# Mutations in a nanobody modelled against a cupin domain

The starting design was a 113-residue nanobody (VHH), posed against a cupin type-2 domain-containing protein from Pseudomonadota.

Target: MQFKHKIKFDDLDWIDVGDSMKYKRYQQGDAQIRLVQWGRDMLHEAWCFKGHYGYVIEGVAEIAYSGQTETYEAGDVIFIPDGQDYQHRPKVLSETFTFFSVEKNDQLR

Starting nanobody: EVQLVESGGGVVQPGGSLRLSCVASRIIVSENYMAWYRQTPGNQRDWLATILKNGGAVYADSVKGRFTVSRDNAKNTVYLQMNSLRPEDTALYYCRDMNTHYWGQGTLVTVSS

Structure prediction before any mutation:
Amino acid sequence: MQFKHKIKFDDLDWIDVGDSMKYKRYQQGDAQIRLVQWGRDMLHEAWCFKGHYGYVIEGVAEIAYSGQTETYEAGDVIFIPDGQDYQHRPKVLSETFTFFSVEKNDQLR
Amino acid sequence: EVQLVESGGGVVQPGGSLRLSCVASRIIVSENYMAWYRQTPGNQRDWLATILKNGGAVYADSVKGRFTVSRDNAKNTVYLQMNSLRPEDTALYYCRDMNTHYWGQGTLVTVSS
Repeated sequence: MQFKHKIKFDDLDWIDVGDSMKYKRYQQGDAQIRLVQWGRDMLHEAWCFKGHYGYVIEGVAEIAYSGQTETYEAGDVIFIPDGQDYQHRPKVLSETFTFFSVEKNDQLR
Repeated sequence: EVQLVESGGGVVQPGGSLRLSCVASRIIVSENYMAWYRQTPGNQRDWLATILKNGGAVYADSVKGRFTVSRDNAKNTVYLQMNSLRPEDTALYYCRDMNTHYWGQGTLVTVSS
């Protein structure tokens, strides 16, 4: 199949994964893109280690890091490398928090 | 579709041990961050441990030193070894893929005297 350069999220289905989380995902080559929506009731006690390079579309969330907490809102860029050194813990403050993200593939089969 | 299937739950006396298993399909456990959670009735799920891609692990304070997470890459399986079990460890235990956020259906552990 020919490499697809334009992806329309409107053509993709939401994947509801519970925990007040859903996303759209498209994997091609060595990367994936997601449109991610978190709800206010999302669990926020576990550390996350998956990297995100994203852009906030709407809502407000805090993201706690090892030594600091940052607040993110529409127009902000999320810049988190993959791995333990960049552990992070998000907490949604608005009703929903939506961001675009470019990521390493999830290694689906 | 990603599937995670937990097993190994059961009834055990205080001080006993159990090993839980989580068999994954449609993902590769060594390439994802895999975690264990537990849930008691009326409460949110509590995070217990995450196994990292490099084989290291991070634990919640409440289980550090008693629980050990590990994996078998050939079987695409993650384990939770639970030692020195206490009545407060009674819960439904879940495996979770932290990359896709998919949950298993859970396996019940009951610790009773």

Numbering is sequential along each chain and follows no antibody scheme. Structures and outcomes were all computed, and nothing was measured in a laboratory.

The nanobody's CDR1 lay along the target's C-terminal residues, Asp106 to Arg109, and joined CDR2 around target Phe49 and Asp82. CDR3 reached target Val17, Asp19, Met21, Tyr23, Lys50 and Asp106, while the framework met Leu43 to Ala46. Each step mutated the best design so far, called the parent, and was compared with it. All mutations were in the nanobody.

## Step 1: Arg96Ser

Arg96 in CDR3, which formed a salt bridge with target Asp19, became serine. Predicted affinity fell sharply, and the variant could not be placed reliably. Serine is short and uncharged, so the lost ion pair was the likely cause.

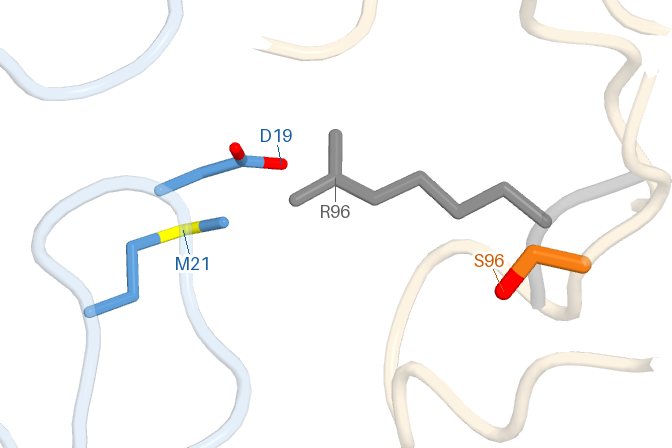
Arg96Ser near target Asp19 and Met21, with the old side chain gray, the new one orange and target residues blue. The close-ups each come from a single predicted structure, whose polar contacts are dashed; the text counts only contacts that most of the models share.

## Step 2: Ile27Gln

Glutamine replaced CDR1 Ile27, which only grazed target Gln107 and Leu108. The result was a much poorer predicted binder. Gln27 still brushed Gln107, and so small a change in contacts did not explain the loss.

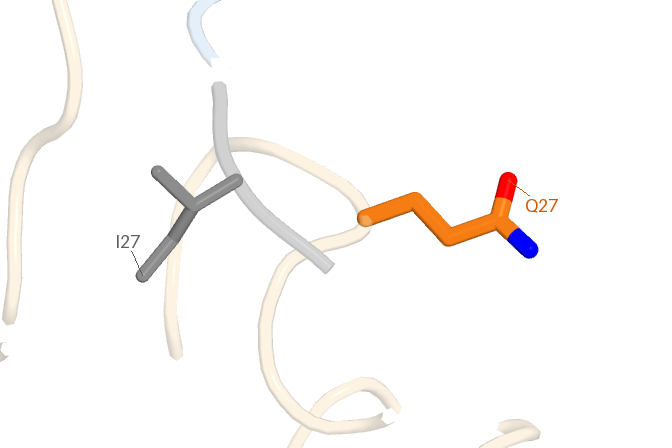
Ile27Gln, with the old binder overlaid on the new pose and no target residue near enough to draw.

## Step 3: Ile27Asp

The same lightly engaged isoleucine became aspartate. This was expected to hurt binding greatly. Asp27 skimmed target Arg109, against which nanobody Arg26 now packed. Since both polar replacements fared badly, isoleucine may have supported the loop's own shape.

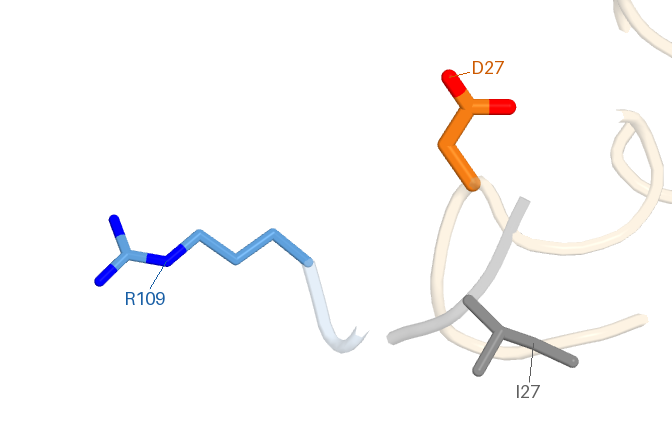
Ile27Asp beside target Arg109, with the old binder overlaid on the new pose.

## Step 4: Asn99Asp

Asn99 in CDR3 rested on target Lys50 and shared a backbone hydrogen bond with it. With aspartate there, predicted affinity rose, and the variant became the parent. Asp99 kept those contacts and added packing on target Asp106, while nanobody Ile28 gained target Leu108. Attraction to the lysine may have outweighed repulsion from Asp106, although no salt bridge appeared.

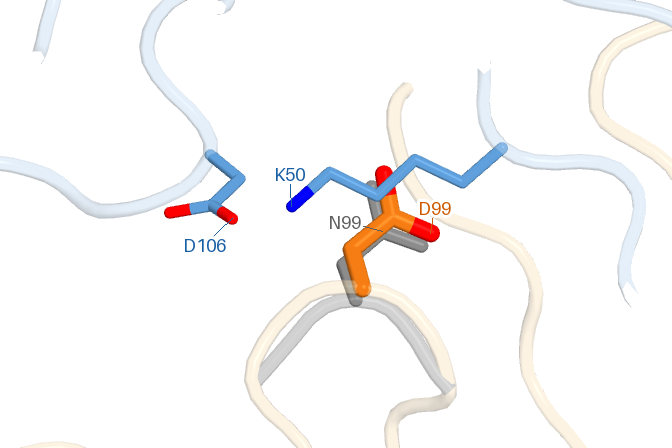
Asn99Asp with target Lys50 and Asp106.

## Step 5: Ile27Pro, Leu52Phe and Thr100Ser

In this parent, Ile27 leaned on target Gln107 and CDR2 Leu52 on target Phe49 and Gln84. CDR3 Thr100 touched target Asp106 and Gln107 and shared a backbone hydrogen bond with Tyr23. Replacing all three lowered predicted affinity steeply.

Pro27 had no lasting contact, Phe52 kept the same partners, and Ser100 kept the backbone bond but shifted to target Leu108. Nanobody Asp99 gained a salt bridge with target Lys50, while Arg26 lost a backbone bond to target Leu108. Proline may have distorted CDR1, but no mutation was isolated.

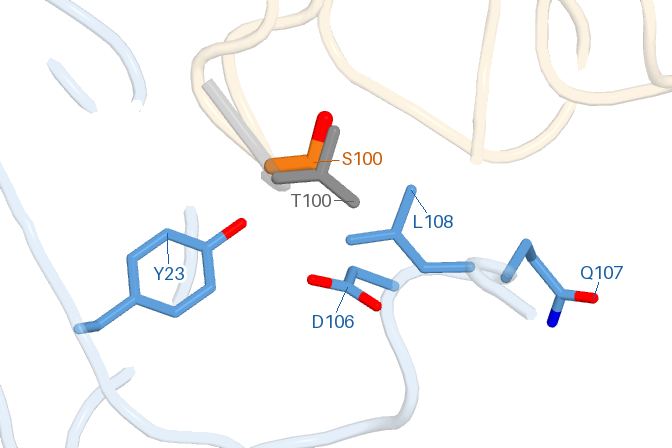
Thr100Ser among target Tyr23, Asp106, Gln107 and Leu108.

## Step 6: Leu52Trp, Asp99Tyr and Thr100Leu

Larger side chains replaced Leu52 on target Phe49 and Gln84, Asp99 by target Lys50 and Asp106, and Thr100 by target Tyr23, Asp106 and Gln107. The combination was a far poorer predicted binder, with no dependable pose. Crowding was plausible but could not be assigned to one position.

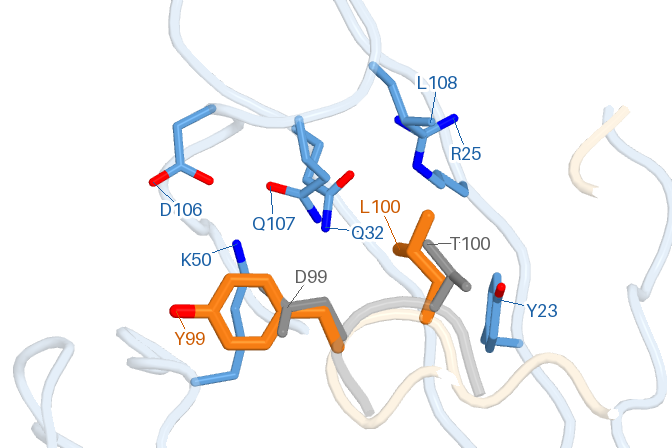
Asp99Tyr and Thr100Leu near target Tyr23, Arg25, Lys50 and Asp106.

## Step 7: Asn32Arg and Thr100Leu

Arginine replaced CDR1 Asn32, which hydrogen-bonded to the backbone of target Asp106, and leucine replaced Thr100 beside target Tyr23, Asp106 and Gln107. The pair was expected to help binding and was carried forward.

Arg32 bonded to the backbones of both Asp106 and Gln107. Leu100 kept the backbone bond to Tyr23 and packed on Tyr23, Arg25 and Asp106. Nanobody Arg26 moved its backbone bond from target Leu108 to Arg109. Longer reach and added nonpolar packing may both have contributed. Leucine alone evidently did not account for step 6.

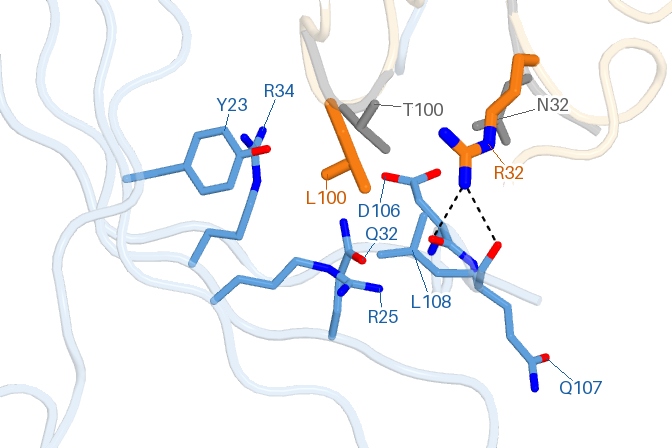
Thr100Leu and Asn32Arg among target Tyr23, Arg25, Asp106 and Gln107.

## Step 8: Arg26Tyr, Arg96Met and Leu100Phe

Arg26 in CDR1 packed on target Arg109 and bonded to it through the backbone, Arg96 paired with target Asp19, and Leu100 lay on target Tyr23, Arg25 and Asp106. Predicted affinity dropped markedly when all three were mutated.

Tyr26 only grazed target Leu108, and Met96 made no persistent contact. Phe100 retained the backbone bond but packed on target Gln32 instead. Nanobody Glu31 also lost a salt bridge to target Arg109. Losing the Asp19 pairing probably mattered, as in step 1, though the effects were inseparable.

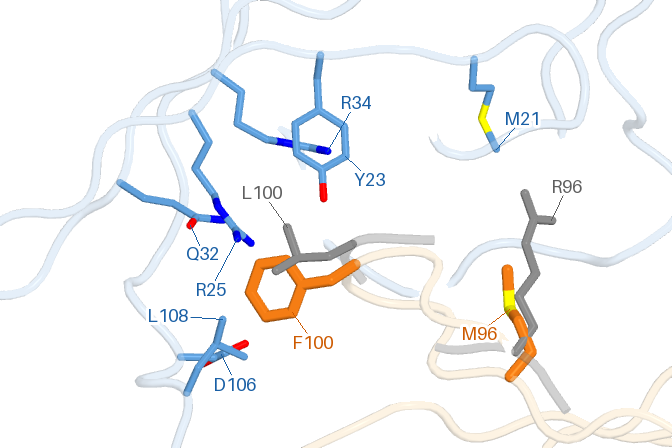
Leu100Phe and Arg96Met near target Met21, Tyr23, Arg25 and Gln32.

## Step 9: Lys53Asn, Asn54Thr and Asp99Asn

In CDR2, Lys53 now barely reached target Asp82, and Asn54 had no regular partner. Asp99 in CDR3 sat against the like-charged target Asp106. Mutating them together gave a better predicted binder, which became the parent.

Asn53 and Thr54 remained peripheral, whereas the restored Asn99 packed on target Lys50 and Asp106 and hydrogen-bonded to the latter. Relief of repulsion was a plausible reason, but it was not tested alone. Because aspartate had been favored in step 4, the preference here may have depended on neighboring residues.

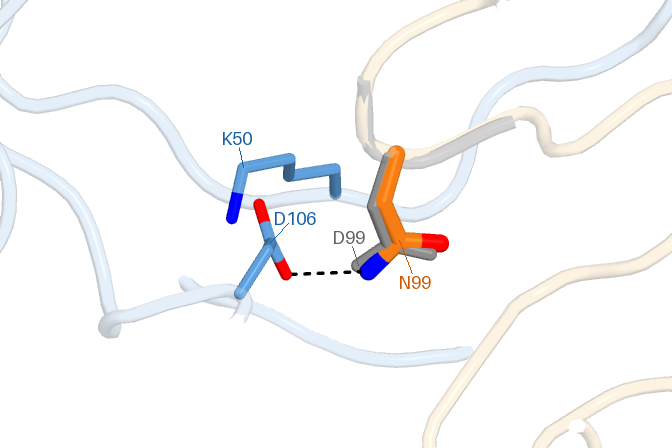
Asp99Asn with target Lys50 and Asp106.

## Step 10: Leu100Gln

Leu100, now packed on target Tyr23, Arg25, Asp106 and Leu108, became glutamine. Predicted affinity fell a long way. Gln100 kept the backbone bond to Tyr23 and added a hydrogen bond to the Asp106 backbone, but packed only on Asp106. The extra bond apparently could not replace leucine's nonpolar contacts.

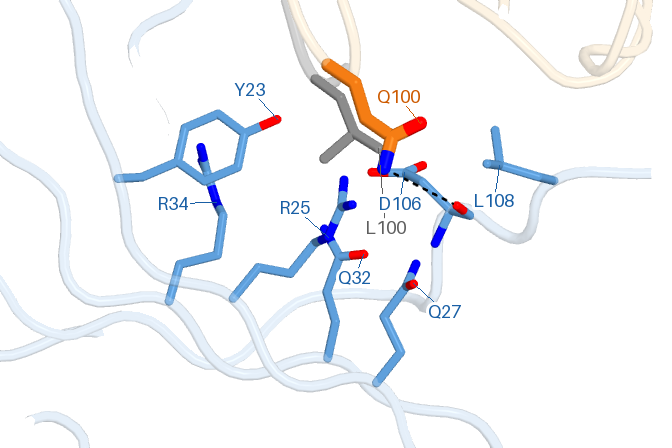
Leu100Gln among target Tyr23, Arg25, Asp106 and Leu108.

## Step 11: Ile28Asp, Glu31Lys and Arg32Asn

In CDR1, Ile28 packed on target Arg109, Glu31 formed a salt bridge with it, and Arg32 held the backbone of target Asp106 and Gln107. Replacing these residues was expected to hurt binding. Asp28 just brushed Arg109, Lys31 just brushed Gln107, and Asn32 had no stable contact. The loop's hold on the target's tail probably loosened, though each mutation's share was unknown.

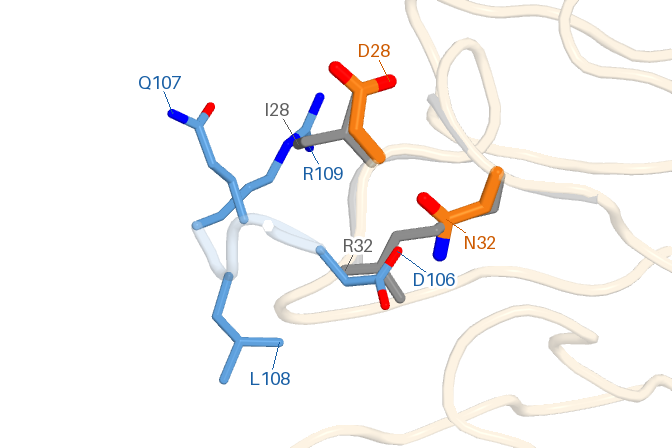
Arg32Asn and Ile28Asp beside target Asp106 through Arg109.

## Step 12: Leu52Met

Methionine replaced Leu52 against target Phe49 and Gln84. Predicted affinity was essentially unchanged, and the parent was retained. Met52 touched the same residues, suggesting that either medium-sized hydrophobic side chain could cover this patch.

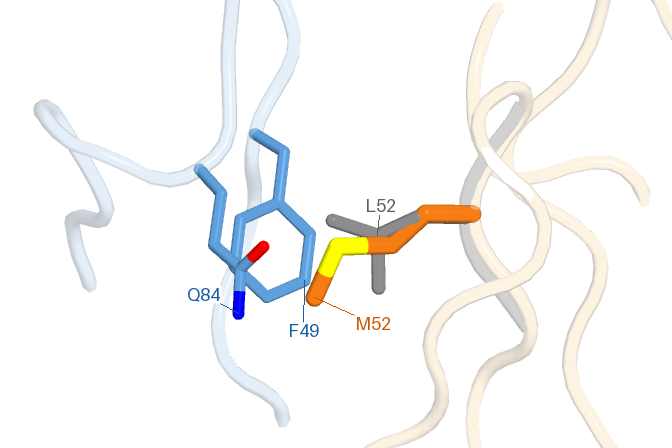
Leu52Met against target Phe49 and Gln84.

## Step 13: Leu100Gly

Glycine removed the Leu100 side chain from target Tyr23, Arg25, Asp106 and Leu108. The variant was a much poorer predicted binder. Gly100 scarcely met Tyr23 and Asp106, and the backbone bond disappeared. Nanobody His101 gained packing on Tyr23, but lost bulk and a more flexible loop probably outweighed it.

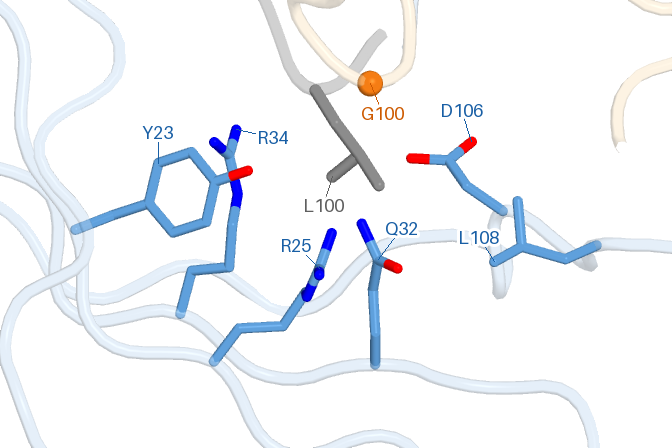
Leu100Gly among target Tyr23, Arg25, Asp106 and Leu108.

## Step 14: Leu100Val

Valine, also hydrophobic, took the place of Leu100 on the same patch around target Tyr23 and Arg25. A large fall in predicted affinity followed. Val100 preserved the backbone bond but packed only on target Asp106. It was probably too short to reach leucine's other partners.

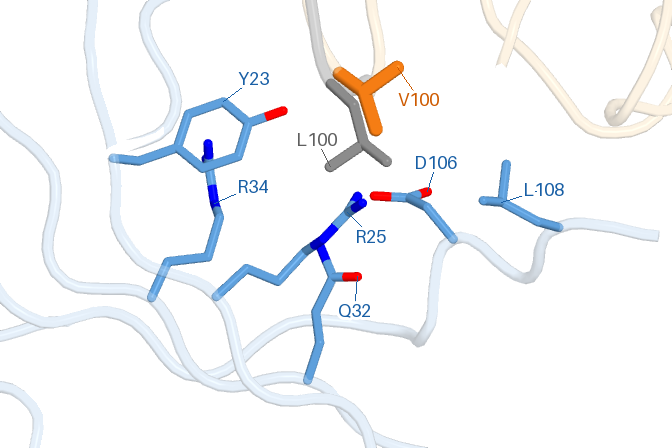
Leu100Val among target Tyr23, Arg25, Asp106 and Leu108.

## Step 15: Ile28Gln, Tyr33Lys and Val58Leu

Ile28 rested on target Arg109, and CDR2 Val58 on target Phe49. Tyr33 in CDR1 packed on target Phe49, Lys50 and Asp82 and hydrogen-bonded to Asp82. Mutating all three was expected to hurt binding severely, and no trustworthy pose emerged. Lysine lacked the ring and may have been repelled by Lys50, but the cause remained unresolved.

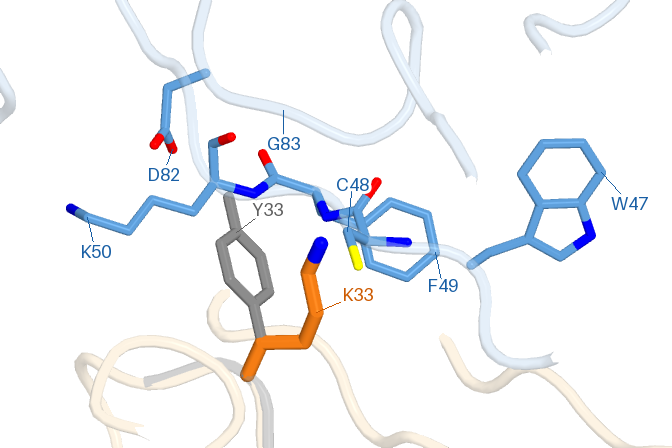
Tyr33Lys near target Phe49, Lys50 and Asp82, with the variant overlaid on the earlier design's pose.

## Step 16: Tyr33Gly and Thr50Gln

Glycine replaced Tyr33 at target Phe49, Lys50 and Asp82, and glutamine replaced CDR2 Thr50, which also touched Phe49. Predicted affinity fell steeply. Gly33 hardly touched Phe49, while Gln50 packed on target Trp47 and bonded to its backbone. CDR1 also slipped along the target's tail. Uncovering Phe49 was a likely cause, to which either mutation could have contributed.

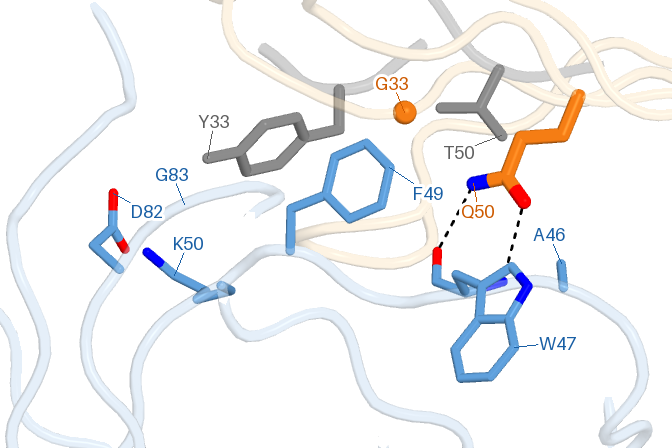
Tyr33Gly and Thr50Gln near target Trp47, Phe49, Lys50 and Asp82.

## The final design and the target's preferences

The best design came from step 9 and differed from the start by Asn32Arg, Lys53Asn, Asn54Thr and Thr100Leu. It was a far better predicted binder, with a confidently modelled interface.

Final nanobody: EVQLVESGGGVVQPGGSLRLSCVASRIIVSERYMAWYRQTPGNQRDWLATILNTGGAVYADSVKGRFTVSRDNAKNTVYLQMNSLRPEDTALYYCRDMNLHYWGQGTLVTVSS

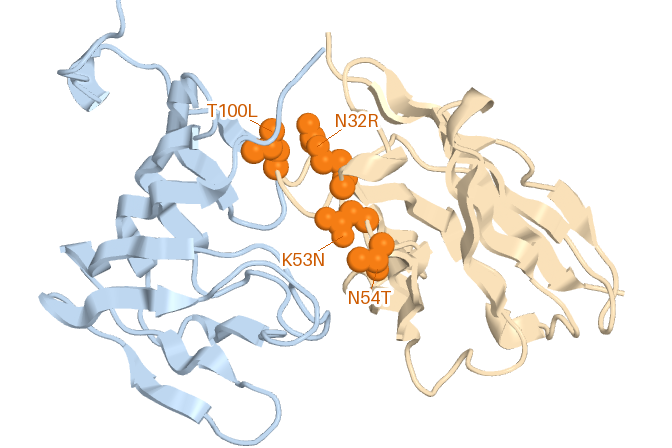
The final complex, with the target pale blue, the nanobody pale orange and side chains differing from the start as orange spheres.

Single mutations gave the clearest guidance. The predictions favored arginine at nanobody position 96, opposite target Asp19, and leucine at 100, spanning target Tyr23, Arg25, Asp106 and Leu108. They preferred isoleucine at 27 despite its sparse contacts, and accepted leucine or methionine at 52 over target Phe49.

Combined mutations gave less certain support to nanobody Tyr33 and Thr50 around target Phe49, and to Arg26, Ile28, Glu31 and Arg32 along the target's tail. Position 99 accommodated asparagine or aspartate, apparently depending on context.

The predictions argued against removing the charge at 96, placing polar residues at 27 or shorter or polar ones at 100, and, more tentatively, giving up the aromatic ring at 33.